A phenylalanine sits among the largely charged side chains of a helical patch on the plasmid stabilization system protein of Xenorhabdus innexi. What should a nanobody offer such a target?

Target sequence: MTMHVIWEDKAISDRLGIFEGLYQHNPRAAEDTDEVFEDKVGLLETNPLLGVANPHSKGRVLKLKSIPFNIYYDEQGRTVRIMRILHQKRQYP

Starting nanobody: QVQLQESGGGLVQAGGSLRLSCAASGTIYGIRSSGWYRQAPGKEREFVATILRSDLRYYADSVKGRFTISRDNAKNTVYLQMNSLKPEDTAVYYCAVRARVNRGSRDTVEYWGQGTQVTVSS

Backbone model:
Amino acid sequence: MTMHVIWEDKAISDRLGIFEGLYQHNPRAAEDTDEVFEDKVGLLETNPLLGVANPHSKGRVLKLKSIPFNIYYDEQGRTVRIMRILHQKRQYP
Amino acid sequence: QVQLQESGGGLVQAGGSLRLSCAASGTIYGIRSSGWYRQAPGKEREFVATILRSDLRYYADSVKGRFTISRDNAKNTVYLQMNSLKPEDTAVYYCAVRARVNRGSRDTVEYWGQGTQVTVSS
């Protein structure tokens, strides 16, 4: 069963902001970081429960190991909705 | 083995438009990004625009709102639509593709086109 992935506007803004911030200092790192986001979100298409349930809000958190970011998403029906991508040291909500 | 062929350059009056194309041929093992750079005489080459495998697009401040990068994966071609051209946009425009060295590799290699001249007259 393959899920349909939808990116919320805030998640798109998060993604672009992360890219822009990294690109100023290391264009390769910026590209590599975005590749990790794309790859990990791709895994949610067939493994929507891969992230852990968020104990403080609805949805799930995919905690990345290779880069210091979390992907916040929920899944309902056949849809995975990417809500935020935030640095692991940042509080959310 | 990978060759990039650029087209669409030329002479245009200020305010005009051009569309650059960059067709890639040969065996490519996973494109990470495709982009455009430019170099005016006496200046260092500068970043113009890039499009990532994820479809994220990023532009230099000097071209935001005037230039649009896009691609056609079926043709292995990336485009740069340049509108509202200014004399300051005069440069040789280079296409660059960053791709995996081989299937499964995390290492990348950059391929560069030969460049195409864009001249914007006032």

Every structure and binding outcome here is computed, and none is measured. Residues are numbered sequentially along each chain, without an antibody numbering scheme.

## Y29S

The binder's Tyr29, in CDR1, has no steady contact with the target. Does shrinking it to serine matter?

Result: The variant is predicted to bind more weakly and is dropped. Ser29 makes no steady contact either, but binder Arg32 and Leu52 lose their packing against target Glu35 and Glu31, respectively, suggesting an indirect effect.

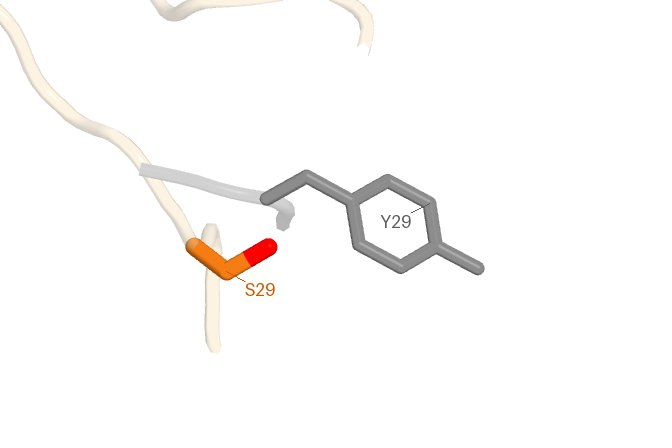
Y29S, with the old side chain gray and the new orange; target residues, blue in close-ups, are too distant to appear. Each close-up shows one of several predicted models, with close polar atoms joined by dashes; some don't hold up in repeat predictions, and the text doesn't count them.

## L56P

In CDR2, the binder's Leu56 rests against target Arg15, Leu16 and that phenylalanine, Phe19. What happens with proline?

Result: Predicted binding is far weaker, with no reliable pose. Proline probably removes nonpolar contact, and may also distort the loop.

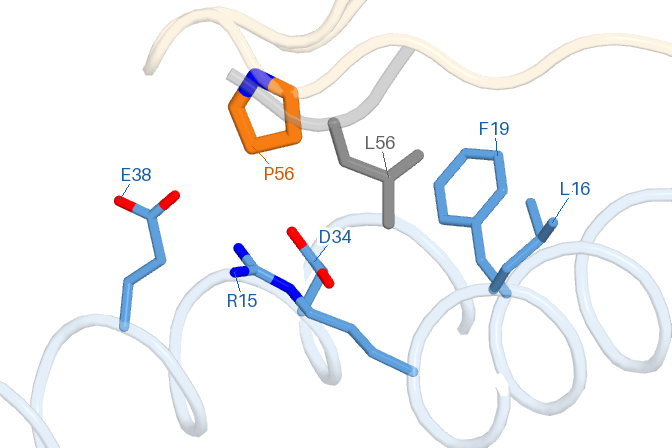
L56P beside target Arg15, Leu16 and Phe19.

## L56K

How does lysine, long and positively charged, fare in Leu56's place against the same residues?

Result: It is predicted to bind far more weakly, and its placement is uncertain. A charge likely suits the oily Leu16 and Phe19 poorly.

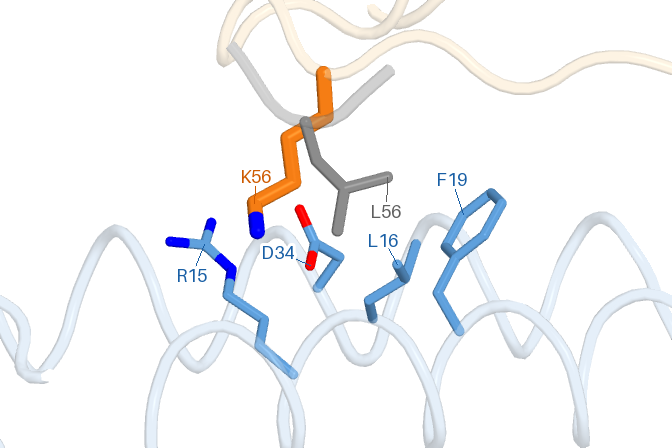
L56K beside target Arg15, Leu16 and Phe19.

## Y58R

The binder's Tyr58, in CDR2, lies against target Phe19, Glu20 and Tyr23. What does arginine do here?

Result: This variant is predicted to bind more tightly and becomes the running best. Arg58 still touches both rings and adds a salt bridge to Glu20, a plausible source of the gain. Elsewhere, binder Thr108 gains a backbone hydrogen bond to target Arg28, while some contacts with target Arg15 and Tyr23 disappear.

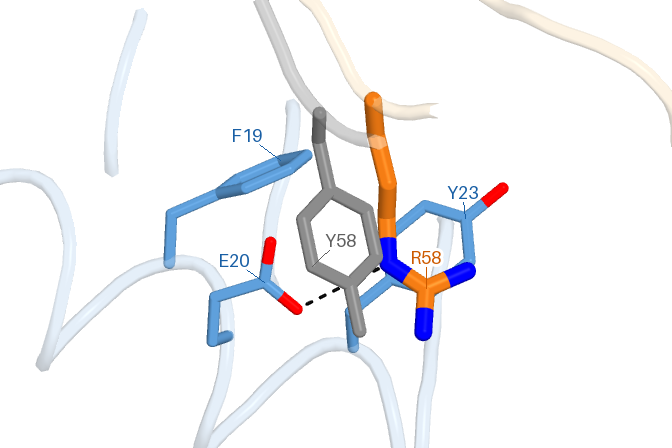
Y58R with target Phe19, Glu20 and Tyr23.

## R32K, R58L and R98K

Three binder arginines form salt bridges with the target: Arg32 in CDR1 with Asp32 and Glu35, Arg58 with Glu20, and Arg98 in CDR3 with Glu31 and Asp32. What if Arg58 becomes leucine and the others lysine?

Result: The nanobody is predicted to bind far more weakly, in a shifted pose. Lys32 keeps both bridges, Leu58 touches target Leu16, Phe19 and Glu20 without one, and Lys98 bridges only to Glu31. Lost charge pairing may contribute, though no single mutation can be blamed.

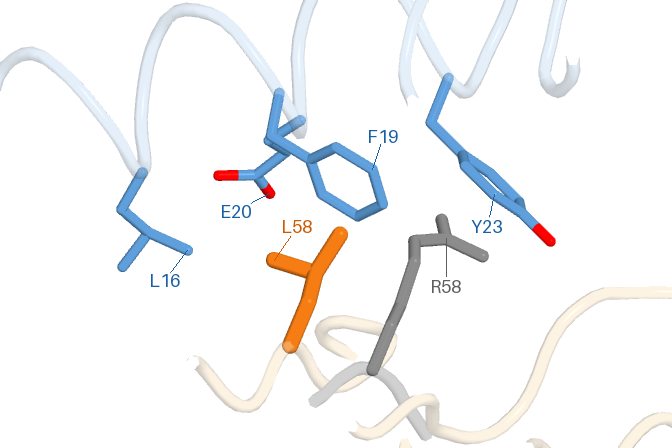
R58L with target Leu16, Phe19, Glu20 and Tyr23.

## R32L, R53L and S54G

In CDR2, binder Arg53 pairs with target Glu35 and Asp39, while Ser54 hydrogen-bonds to Asp34 and touches Glu38. What if Ser54 becomes glycine, and both Arg53 and the salt-bridging Arg32 become leucine?

Result: Modelled binding weakens sharply, and no clear pose emerges. Removing several partners of the target's acids at once is the likely cause.

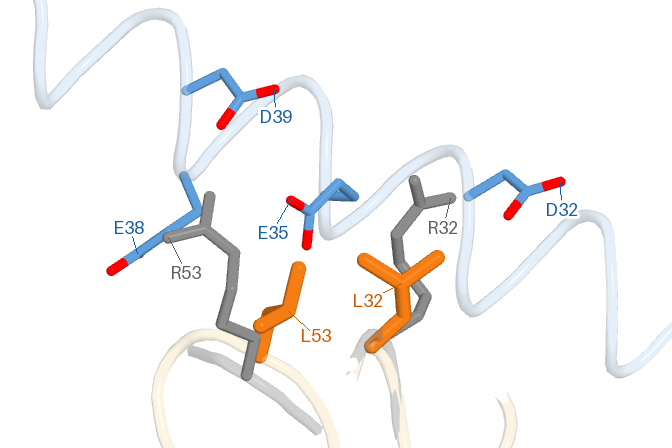
R53L and R32L, laid onto the earlier pose, near target Asp32, Glu35, Glu38 and Asp39.

## R98E

Binder Arg98 bridges to target Glu31 and Asp32, but also presses against the like-charged Arg28. What does reversing its charge do?

Result: The variant is expected to bind far more weakly and cannot be placed reliably. Presumably the two bridges outweigh any repulsion from Arg28.

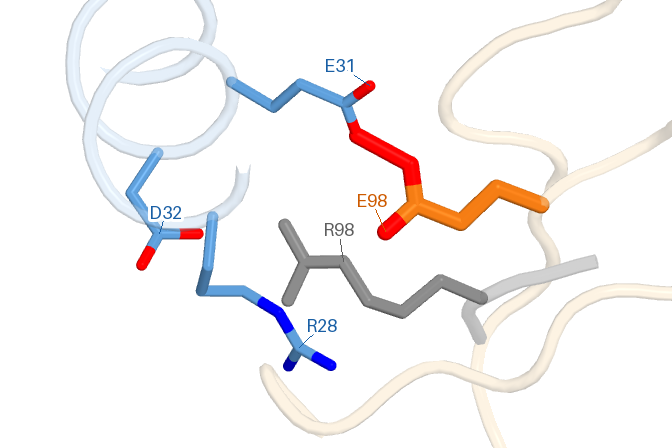
R98E among target Arg28, Glu31 and Asp32.

## L52R

The binder's Leu52, in CDR2, touches target Phe19, Glu31 and Asp34. How does arginine do between a ring and two acids?

Result: Far weaker binding is predicted, without a trustworthy pose. Despite the nearby acids, this spot seems to need something compact and nonpolar.

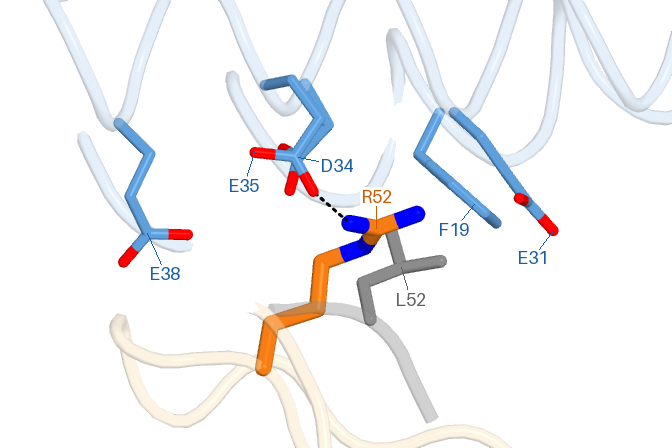
L52R with target Phe19, Glu31 and Asp34.

## L56R

In the running best, Leu56 leans on target Phe19. Arginine can stack on aromatic rings, so what happens with it here?

Result: This variant, too, is predicted to bind far more weakly, its pose unresolved. As with proline and lysine, losing leucine's nonpolar fit is the probable reason.

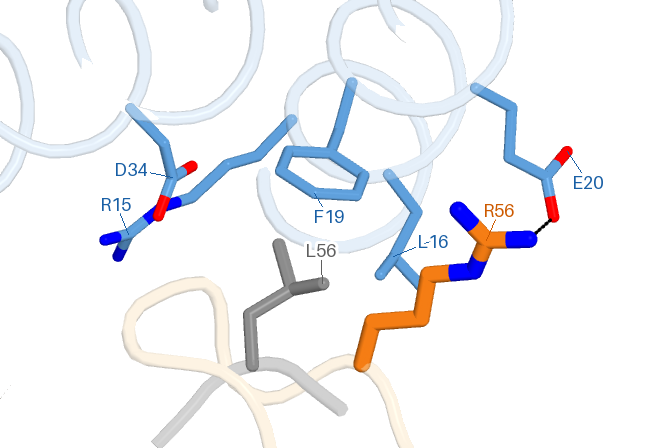
L56R near target Arg15, Leu16, Phe19 and Glu20.

## S54D

Binder Ser54 hydrogen-bonds to target Asp34 and touches Glu38, with Arg15 nearby. What follows from aspartate?

Result: Computed binding is much weaker, with no dependable placement. The two target acids probably repel the added negative charge.

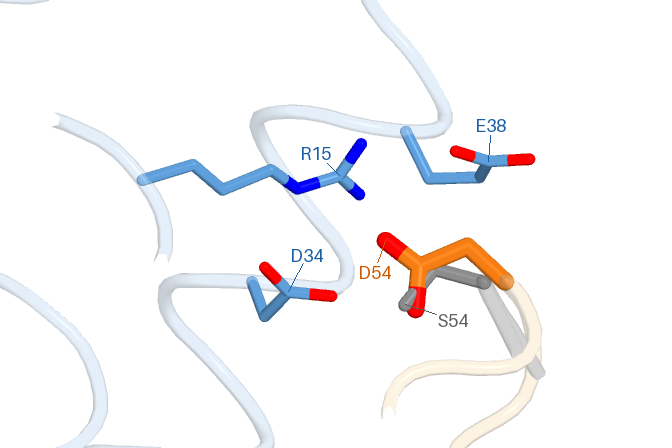
S54D, laid onto the earlier pose, with target Arg15, Asp34 and Glu38.

## R98S

What if binder Arg98, with its bridges to target Glu31 and Asp32, gives way to a small, neutral serine?

Result: Again the nanobody is predicted to bind far more weakly, with no convincing pose. Since serine adds no repelling charge, the bridges themselves appear to matter.

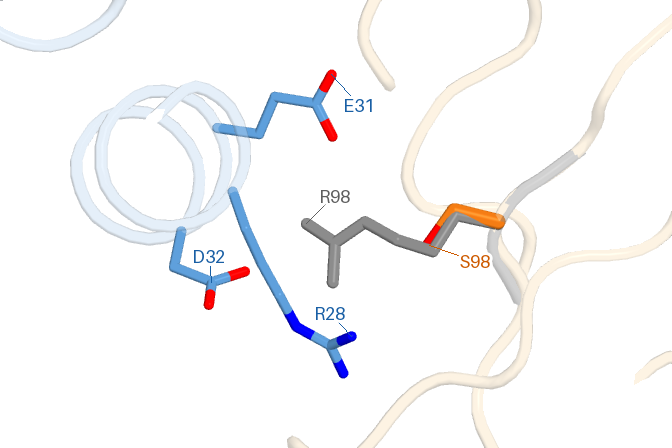
R98S, laid onto the earlier pose, with target Arg28, Glu31 and Asp32.

## R32I

Binder Arg32 pairs with target Asp32 and Glu35 and also lies along the latter. What does a branched, nonpolar isoleucine do?

Result: It is predicted to bind more tightly, so R32I joins Y58R in the running best. Ile32 keeps the packing against Glu35 without either bridge, and target Arg28 trades hydrogen bonds with binder Thr108 for a salt bridge with binder Glu110. Packing apparently suffices at position 32, and the rearrangement may help.

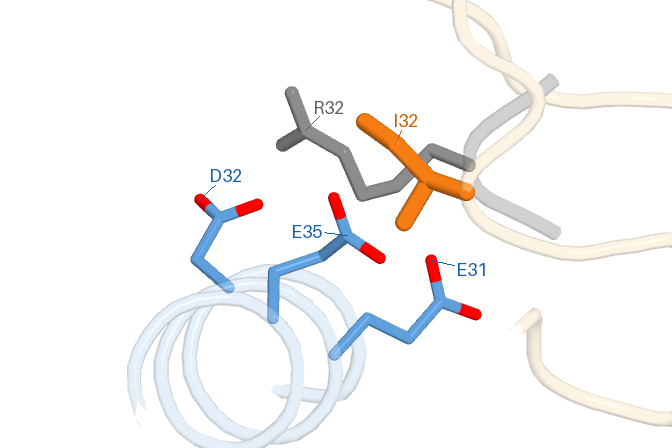
R32I beside target Glu31, Asp32 and Glu35.

## S33I, R53H and R100H

Binder Ser33, in CDR1, hydrogen-bonds to target Glu31. Binder Arg53 bridges to Glu35 and Asp39, and Arg100, in CDR3, to Glu35. What if the serine becomes isoleucine and both arginines histidine?

Result: Predicted binding falls steeply, leaving the pose uncertain. Isoleucine lacks a hydroxyl and histidine is mostly neutral, so lost polar contacts may explain it, though the mutations' shares are unknown.

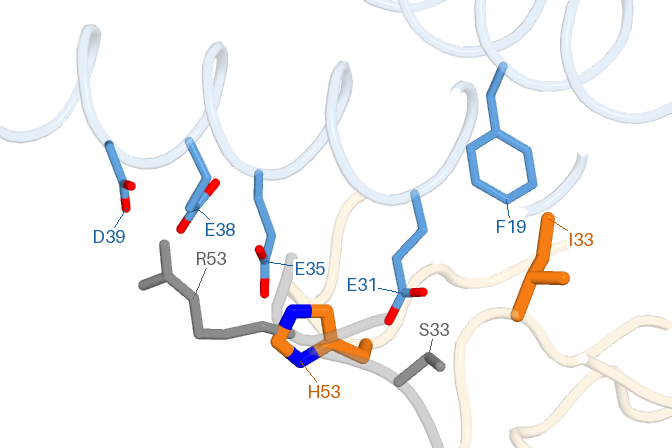
R53H and S33I with target Glu31, Glu35 and Asp39.

## V109I

The binder's Val109, in CDR3, makes no lasting target contact. Does isoleucine's extra carbon register?

Result: The variant is predicted to bind about as tightly and is not kept. Ile109 likewise finds no steady partner.

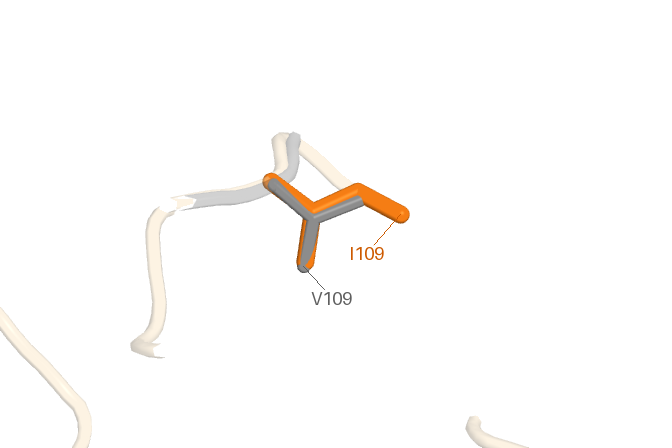
V109I, with no target residue near enough to draw.

## T108S

Next door, binder Thr108 now has no steady hold on the target. What does trimming it to serine change?

Result: Expected binding is essentially unchanged, and the running best stands. Ser108 hydrogen-bonds to target Arg28, apparently for little net benefit.

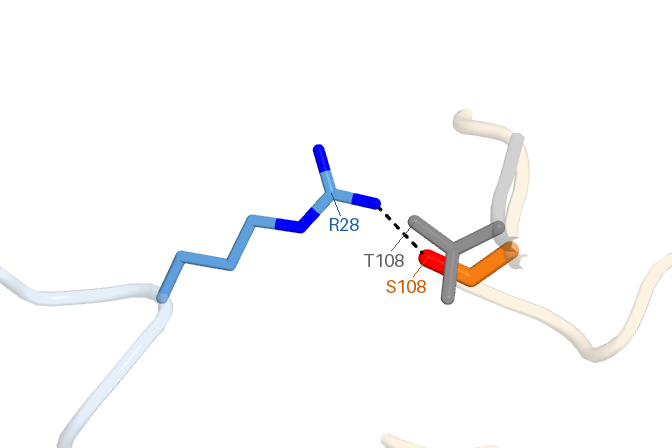
T108S beside target Arg28.

## D55G, R58Y and V109I

Binder Asp55, in CDR2, and Val109 lack steady target contacts, while Arg58 touches Phe19 and Tyr23 and bridges to Glu20. What comes of combining glycine at 55, the original tyrosine at 58 and isoleucine at 109?

Result: The combination is predicted to bind more tightly, and all three mutations carry forward. Tyr58 touches the same residues without the bridge; Gly55 and Ile109 touch nothing steadily. These contacts do not explain the gain. Glycine might ease the loop's turn or remove a charge unwelcome near an acidic surface, but D55G is not tested alone.

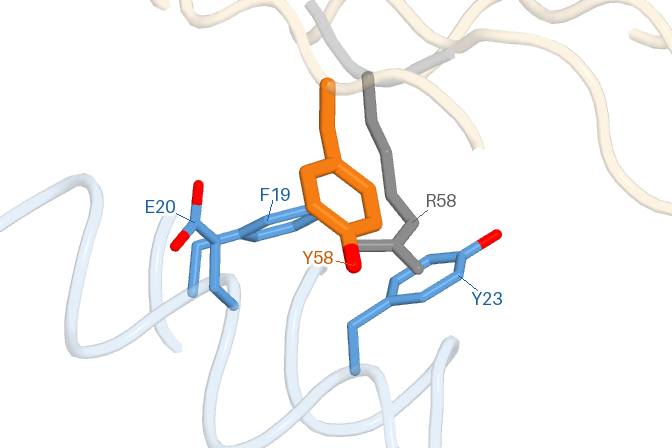
R58Y with target Phe19, Glu20 and Tyr23.

## L56Q, Y58K and R100I

Binder Leu56 meets target Arg15, Leu16 and Phe19; Tyr58 covers Phe19, Glu20 and Tyr23; and Arg100 pairs with Glu35. How do glutamine, lysine and isoleucine fare in their respective places?

Result: The variant is predicted to bind far more weakly, with no credible pose. It probably sacrifices both packing around Phe19 and a salt bridge, in unknown proportion.

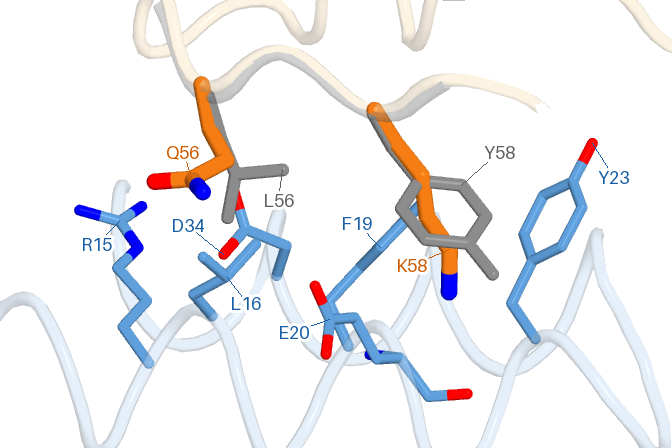
Y58K and L56Q, laid onto the earlier pose, near target Leu16, Phe19, Glu20 and Tyr23.

## What does this target want?

The overall best design carries R32I, D55G and V109I, with tyrosine restored at 58, and is predicted to bind far more tightly than the start.

Final sequence: QVQLQESGGGLVQAGGSLRLSCAASGTIYGIISSGWYRQAPGKEREFVATILRSGLRYYADSVKGRFTISRDNAKNTVYLQMNSLKPEDTAVYYCAVRARVNRGSRDTIEYWGQGTQVTVSS

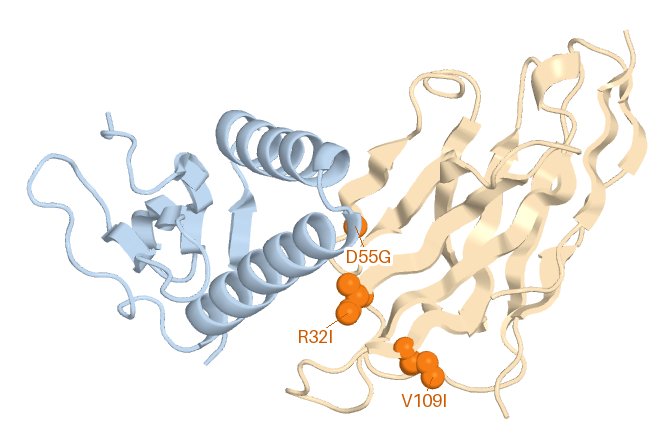
The final complex, with the target pale blue, the binder pale orange and side chains that differ from the start as orange spheres.

The predictions favor surrounding target Phe19 with the binder's nonpolar Leu52 and Leu56, plus a tyrosine or arginine at 58 that also reaches target Tyr23.

For the target's acids, they favor binder Arg98 against Glu31 and Asp32, and a small, neutral hydrogen-bond donor, Ser54, against Asp34. Binder Ser33, Arg53 and Arg100 also look useful, though that evidence comes from combined mutations. Not every acid needs another positive partner: at binder position 32, isoleucine is preferred to arginine.

The predictions argue against positive charge at binder positions 52 and 56, proline at 56, an acid at 54, and giving up Arg98. They also favor keeping Tyr29 over serine, a reminder that a residue can matter without steadily touching the target.